Student: The target is a phosphatidylglycerol/phosphatidylinositol transfer protein from Rhizophagus: MPYRISNIITVSIQPDPPLANQPAIFTISGTLKTGVITTGSKLVIFVLDNNGNTLGEALTDDICSFPGMTCPANYFSLIRKVQILNLPATYSFVVQILDASGKTLGCSLGTVTGTN

The starting design is a 63-residue minibinder: MKFENFESKEFKLNGKKYKALISPEESENGNPVLYVSPVEEENKYFKFTDDDEDYEEVKKAIQ

The two are predicted to dock like this:
């Protein structure tokens, strides 16, 4: 039986599901069990289609520049407004936290399924 | 929607470096969904499910 230890990222989006051509508010939080948020740590948000192909460009933000963040930290609580474009009926949001070297500290993926 | 935490790992296959995102939920056959991107290509993921011809090769390479 494989044994894995990973950091937990809690993600919510409002509205849920998001509405085409309108903003959505991502709330992203967690406490790292391993690793640390330092200068150069990044929040990355991108979208995948049903085949896993990346849609559009990834959004990349410096975590330590978010309001309320004091680095170094093992916790984070981030609010990010994301403009939603027209997306296919099935797609996934990917939310990643990277350390300063680009190593993934945590990853959360949410899939939207529906009709156009 | 339901956000789920994926494991991430780097691995090599045929001398090239890759990043994998591994689903926590598995199919009825115990096989997670895998999203794989070459490290050199920014977020060029490919999705592998257990009905793909190359799934077992990719899964073994990640382990």
């Amino acid at each position: 039986m494989p044994y894995r230890i990973s950091n937990i990222i809690t993600v919510s989006i409002q509205p849920d599901p998001p509405l085409a051509n309108q903003p959505a508010i991502f709330t992203i939080s967690g406490t790292l069990k391993t690793g640390v948020i330092t200068t150069g740590s990044k929040l990355v948000i991108f979208v995948l289609d049903n085949n896993g192909n990346t849609l559009g460009e990834a959004l990349t933000d410096d975590i330590c520049s978010f309001p309320g963040m004091t680095c170094p930290a093992n916790y984070f609580s981030l609010i990010r407004k994301v403009q939603i474009l027209n997306l296919p009926a099935t797609y996934s949001f990917v939310v990643q936290i990277l350390d300063a070297s680009g190593k993934t500290l945590g990853c959360s993926l949410g899939t939207v399924t529906g009709t156009n | 929607m339901k956000f789920e935490n994926f494991e991430s790992k780097e691995f090599k296959l045929n001398g090239k470096k890759y990043k994998a995102l591994i689903s926590p939920e598995e199919s009825e056959n115990g096989n997670p969904v895998l999203y794989v991107s070459p490290v050199e290509e920014e977020n060029k993921y490919f999705k592998f499910t257990d009905d793909d011809e190359d799934y077992e090769e990719v899964k073994k390479a990640i382990q």

How does it sit?

Tutor: All structures and outcomes here are computed predictions, untested by experiment. The binder's N-terminal loop pairs backbone to backbone with the target strand at Cys107 and Leu109, while its Met1 and Phe3 cover a hydrophobic patch around target Phe93. Binder Tyr35, Asn43, Tyr45 and Lys47 meet a second surface, spanning target Phe46 to Thr54. Each step alters the parent, the best design so far.

Student: What does F3H+E4P+S8Q+I22T do?

Tutor: Binder Phe3 touches target Val11, Phe93 and Ser108 through Gly110; Glu4 hydrogen-bonds to target Ser108 and Leu109; Ser8 meets target Thr104; Ile22 has no lasting contact. The step is predicted to be very harmful, leaving no reliable placement. Histidine may be too polar for the patch, and proline lacks the backbone NH used in strand pairing, but neither effect is isolated.

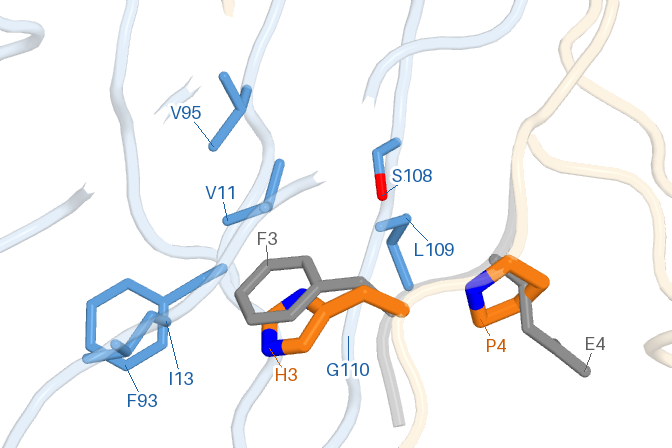
F3H+E4P near target Val11, Phe93 and Leu109, with old side chains gray, new ones orange and target residues blue. Each close-up shows one of several predicted models, with close polar atoms joined by dashes; the description keeps to bonds found in a majority of the models.

Student: And E7K+S8E?

Tutor: Binder Glu7 touches target Arg4 and hydrogen-bonds to target Ser6, while Ser8 rests on target Thr104. This pair is predicted to be harmful. The binder's position becomes uncertain, perhaps because lysine puts positive charge beside the arginine.

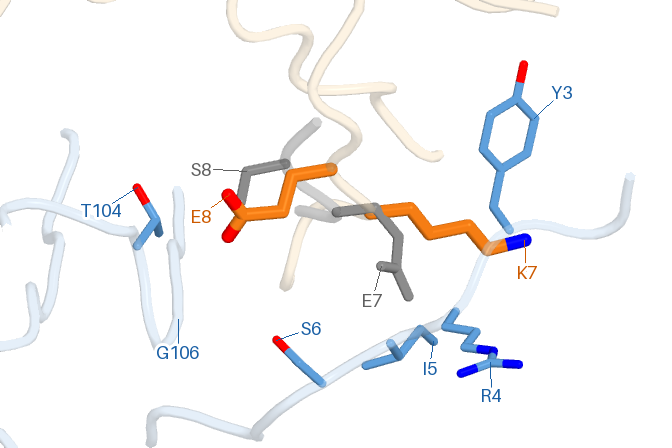
E7K+S8E near target Arg4, Ser6 and Thr104.

Student: What about F3Y+F6W?

Tutor: Binder Phe3 occupies the hydrophobic patch, and Phe6 lies against target Cys107 and Leu109. The prediction is strongly harmful, with no dependable complex. Either larger side chain might crowd the paired strand.

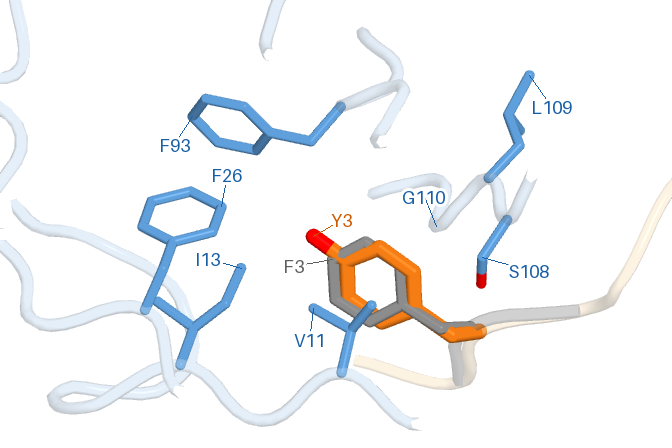
F3Y near target Val11, Phe26 and Phe93.

Student: And F3L alone?

Tutor: Replacing that same ring beside target Val11 and Phe93 is predicted to be harmless, with no gain, so the parent stays. Leucine keeps target Val11, Leu109 and Gly110, gains Ile13 and loses Phe93 and Ser108. Binder Glu4 also loses its bond to target Ser108. Apparently a sizeable hydrocarbon can serve without being aromatic.

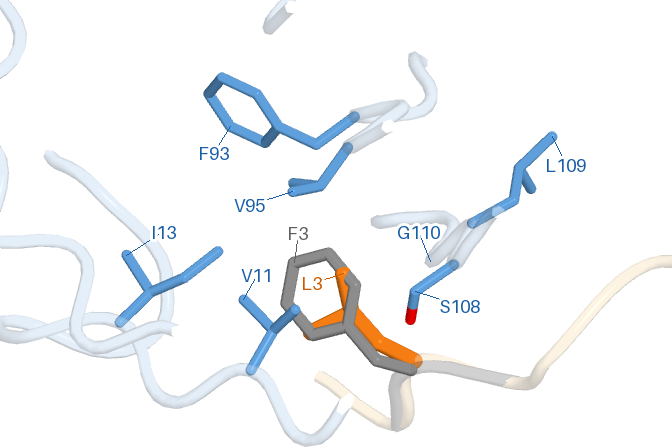
F3L near target Val11, Ile13 and Phe93.

Student: How does F3V+S8Q+Y35V+N43S fare?

Tutor: Besides binder Phe3 and Ser8, this changes Tyr35, which touches target Leu48, Gly52 and Leu109, and Asn43, which meets target Phe46 and Thr54. It is predicted to be very harmful. No clear arrangement emerges; the short valines may leave gaps on both surfaces.

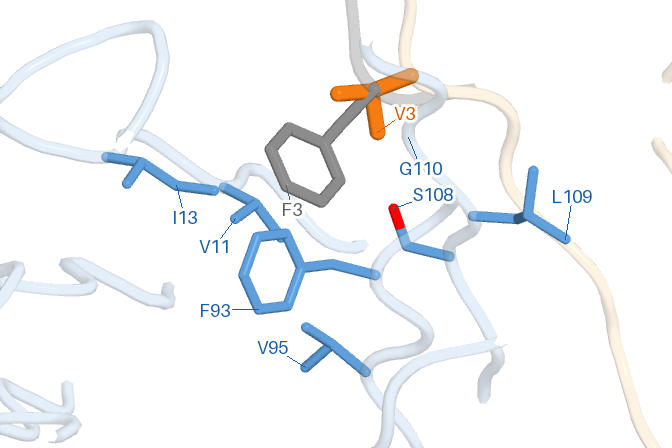
F3V near target Val11, Phe93 and Val95.

Student: What of F3W+E4Q+I22T+Y35V?

Tutor: In the parent, Phe3 covers the patch, Glu4 pairs with the target strand, Tyr35 reaches target Leu48, and Ile22 has no stable partner. Again the prediction is very harmful, without a trustworthy placement. Tryptophan may be too bulky or valine too short, though the substitutions cannot be separated.

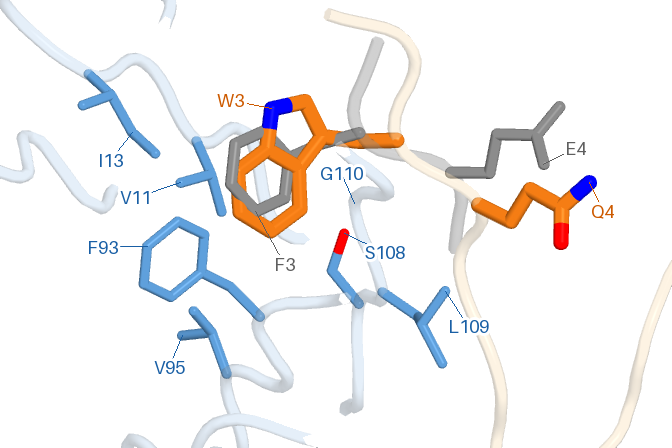
F3W+E4Q near target Phe93, Ser108 and Leu109.

Student: And E4R+K47R?

Tutor: Binder Glu4 bonds to target Ser108 and Leu109, and Lys47 to target Asn50 and Asn51. The step is predicted to be harmful. Binder Arg4 retains both bonds, but Arg47 keeps only the backbone bond to target Asn51, losing its packing there and the Asn50 bond. That suggests lysine fits this target loop better, without proving it.

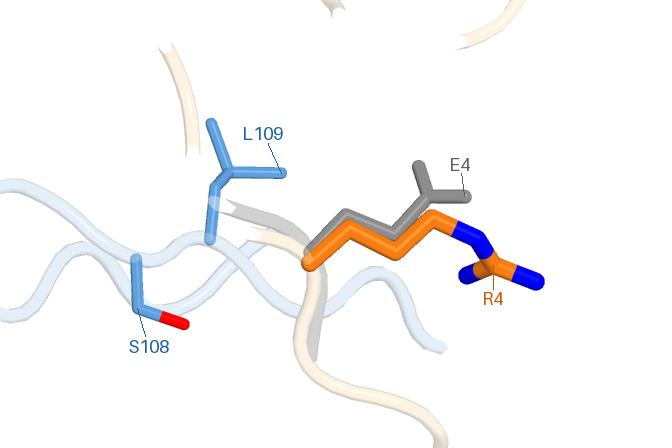
E4R beside target Ser108 and Leu109.

Student: What happens with N5T+F6M?

Tutor: Binder Asn5 touches target Ile8 and bonds to the backbone of target Ile9; Phe6 covers target Cys107 and Leu109. The pair is predicted to be harmless but no better, and is not kept. Threonine only grazes the target, while methionine keeps the ring's contacts and adds target Val94. Elsewhere, binder Asn43 gains target Ala58, Tyr45 loses target Leu48, and Lys47 loses its bond to target Asn50. Gains and losses may cancel.

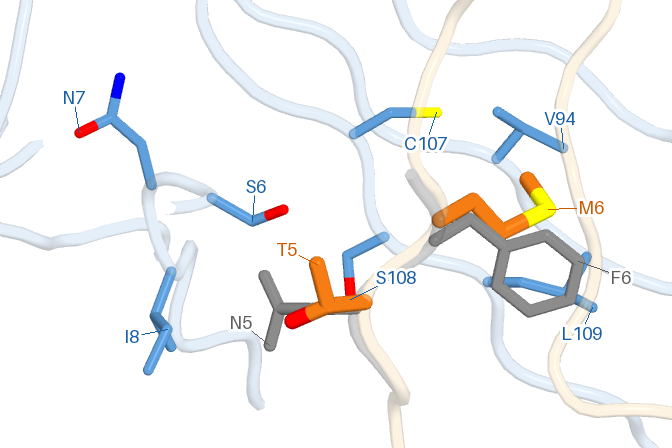
N5T+F6M near target Ile8, Val94 and Cys107.

Student: And M1E+F3Y+E7K+F46R?

Tutor: Binder Met1 nestles among target Ile13, Pro18, Phe93, Gly110 and Val112, sharing the patch with Phe3. Binder Glu7 meets target Arg4, and the binder's own Phe46 brushes target Asn51 and Gly52. This combination is predicted to be harmful, with its placement unresolved. Charge in a greasy site and repulsion from the arginine are both plausible causes.

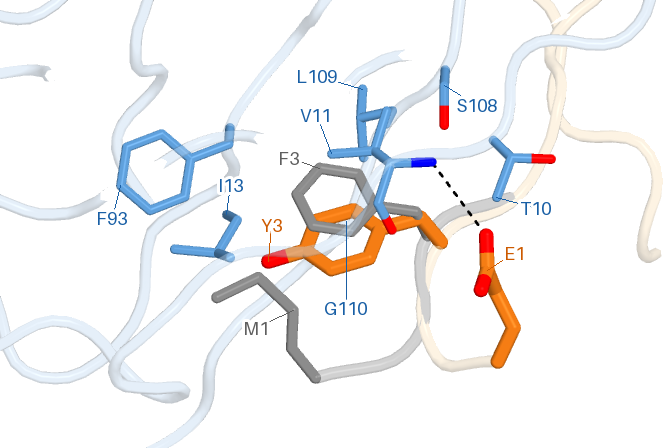
M1E+F3Y near target Val11, Ile13 and Phe93.

Student: What does N43G do?

Tutor: Binder Asn43 leans on target Phe46 and bonds through its backbone to target Thr54. Removing the side chain is predicted to be neutral, so the parent stands. Glycine keeps only the bond, suggesting that asparagine's packing adds little.

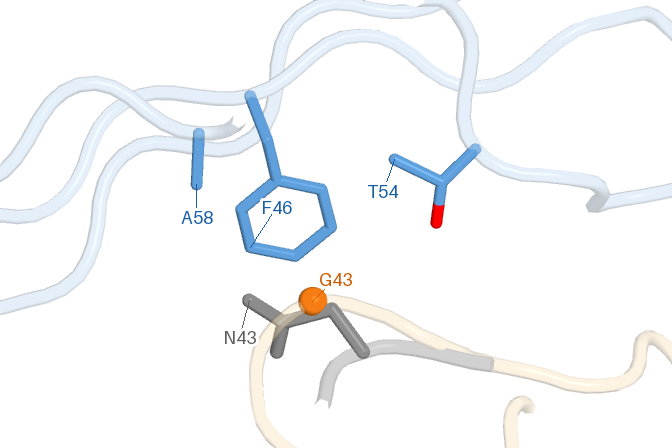
N43G near target Phe46, Thr54 and Ala58.

Student: And K2S?

Tutor: Binder Lys2 only skims target Leu109 through Thr111. Serine is predicted to be harmless, but is not carried forward. It skims the same residues, so this side chain probably matters little. Binder Met1 gains contacts with target Asp16 and Thr111, and Glu7 a salt bridge to target Arg4, without evident benefit.

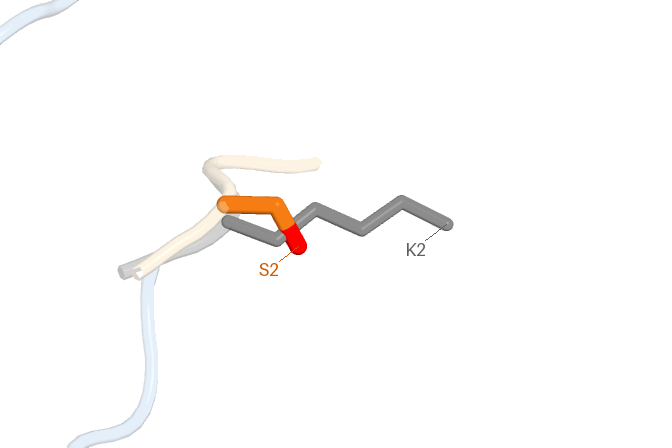
K2S, with no target residue near enough to draw.

Student: How about E4L?

Tutor: Binder Glu4 uses its backbone to bond with target Ser108 and Leu109. Leucine is predicted to be helpful, and this design becomes the parent. Only the Leu109 pairing remains, so the contacts do not explain the gain.

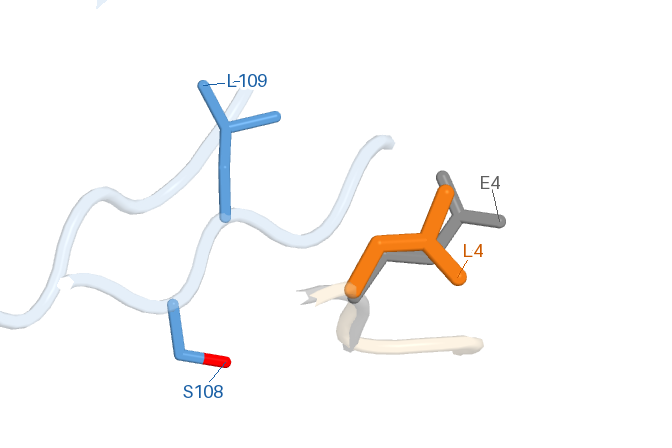
E4L beside target Ser108 and Leu109.

Student: And N5M+N43D+Y45W+K47R?

Tutor: Binder Asn5 bonds to target Ile9, Asn43 and Tyr45 share target Phe46, Tyr45 also touches target Leu48, and Lys47 holds target Asn50 and Asn51. The step is predicted to be severely harmful, and no convincing complex remains. Methionine cannot replace asparagine's side-chain hydrogen bond, and tryptophan may crowd its site, but any of these substitutions could contribute.

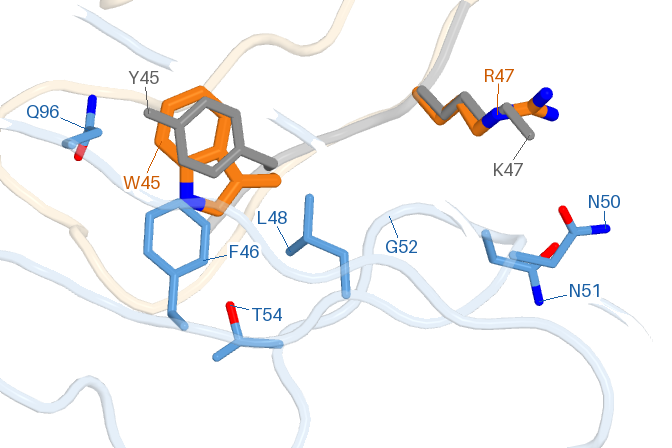
Y45W+K47R near target Phe46, Leu48, Asn50 and Asn51.

Student: What about K2A+L21I?

Tutor: Binder Lys2 lightly brushes the target strand, and Leu21 rests against target Cys107. Together these are predicted to be very harmful, leaving the placement uncertain. Since serine is tolerated at position 2, suspicion falls on isoleucine, whose branching near the backbone might disturb packing.

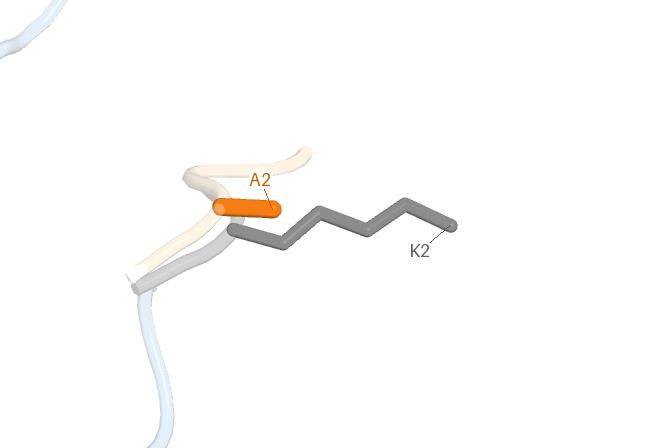
K2A, with no target residue within drawing range.

Student: And N5Q+F46K?

Tutor: Binder Asn5 contacts target Ile8 and Ile9, while binder Phe46 grazes target Asn51 and Gly52. The prediction is helpful, and both substitutions join the parent. Glutamine preserves asparagine's contacts and adds a hydrogen bond to target Ser108; lysine merely brushes target Gly52. The longer amide may bridge the two target segments better, though replacing the ring could also matter.

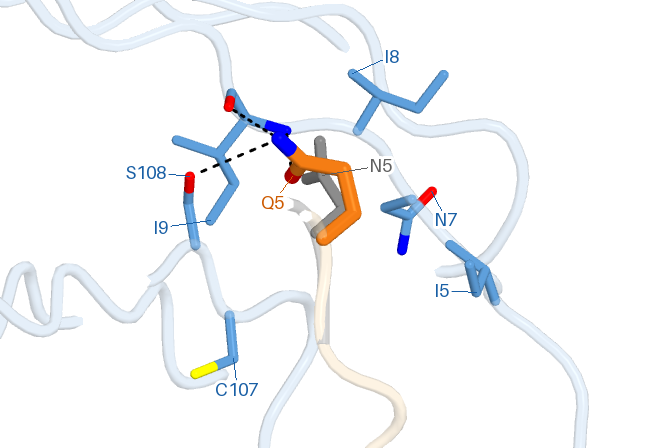
N5Q near target Ile8, Ile9 and Ser108.

Student: What does F6Y+E42I+N43A+K44G do?

Tutor: Binder Phe6 covers target Cys107 and Leu109, Glu42 lacks a steady partner, Asn43 meets target Phe46 and Thr54, and Lys44 skims that threonine. The step is predicted to be helpful, and all four are kept. Tyrosine preserves the ring's contacts, isoleucine grazes target Val44, Ala58 and Thr60, alanine adds packing against target Thr54, and glycine makes no lasting contact. A less polar loop may suit the surface around target Phe46, but no single substitution can take the credit.

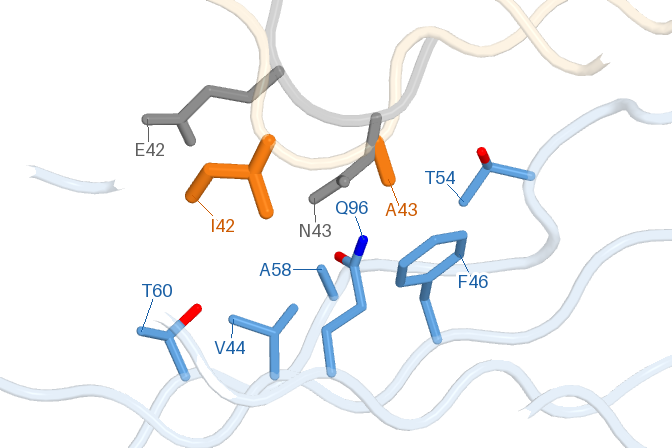
E42I+N43A near target Val44, Phe46, Thr54 and Ala58.

Student: And K9I+L21K?

Tutor: Binder Lys9 has no regular contact, and Leu21 sits on target Cys107. This is predicted to be very harmful, so the parent stays. Yet isoleucine reaches target Arg4, and lysine keeps target Cys107 while bonding to target Thr104. Binder Ser8 and Ile42 also gain bonds to target Ile5 and Gln96, respectively. These contacts do not explain the loss; partly burying lysine's charge might.

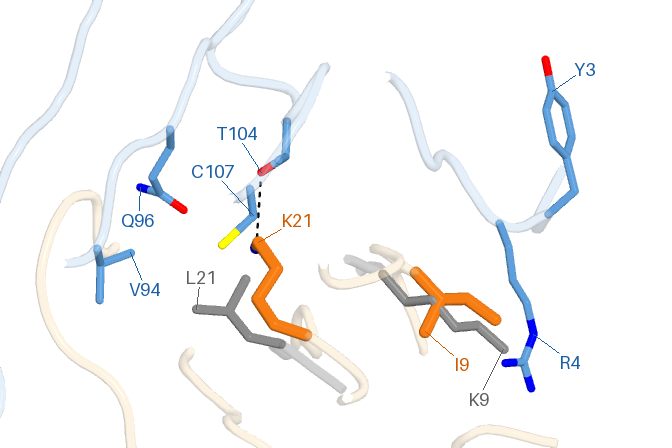
K9I+L21K near target Arg4, Thr104 and Cys107.

Student: Which design is best overall?

Tutor: The one carrying E4L+N5Q+F6Y+E42I+N43A+K44G+F46K, predicted to be far better than the start, with a confidently modelled interface: MKFLQYESKEFKLNGKKYKALISPEESENGNPVLYVSPVEEIAGYKKFTDDDEDYEEVKKAIQ

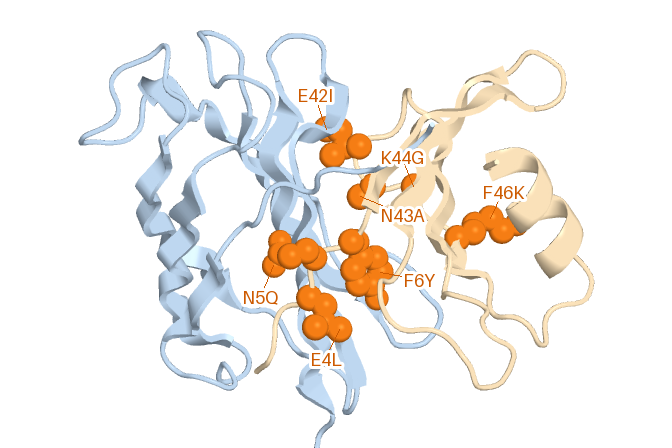
The final complex, with the target pale blue, the binder pale orange and side chains differing from the start as orange spheres.

Student: So what does this target want from a binder?

Tutor: The predictions favor an extended segment whose positions 4 and 6 pair with the backbone of target Leu109 and Cys107, with binder Met1 and Phe3, or Leu3, covering the patch around target Phe93. Along the binder, they favor leucine at 4 and, in combination with other substitutions, glutamine at 5 and tyrosine at 6. They also favor keeping Glu7 opposite target Arg4 and Leu21 against target Cys107.

On the second surface, they favor binder Tyr35 and Tyr45 against target Leu48 and Phe46, a less polar loop whose residue 43 offers its backbone to target Thr54, and Lys47 at target Asn50 and Asn51.

They disfavor charge at binder positions 1 and 21, isoleucine at 21, polar, undersized or oversized residues at 3, proline at 4, lysine at 7, valine at 35 and arginine at 47. Those warnings all come from combined substitutions, so each remains an inference.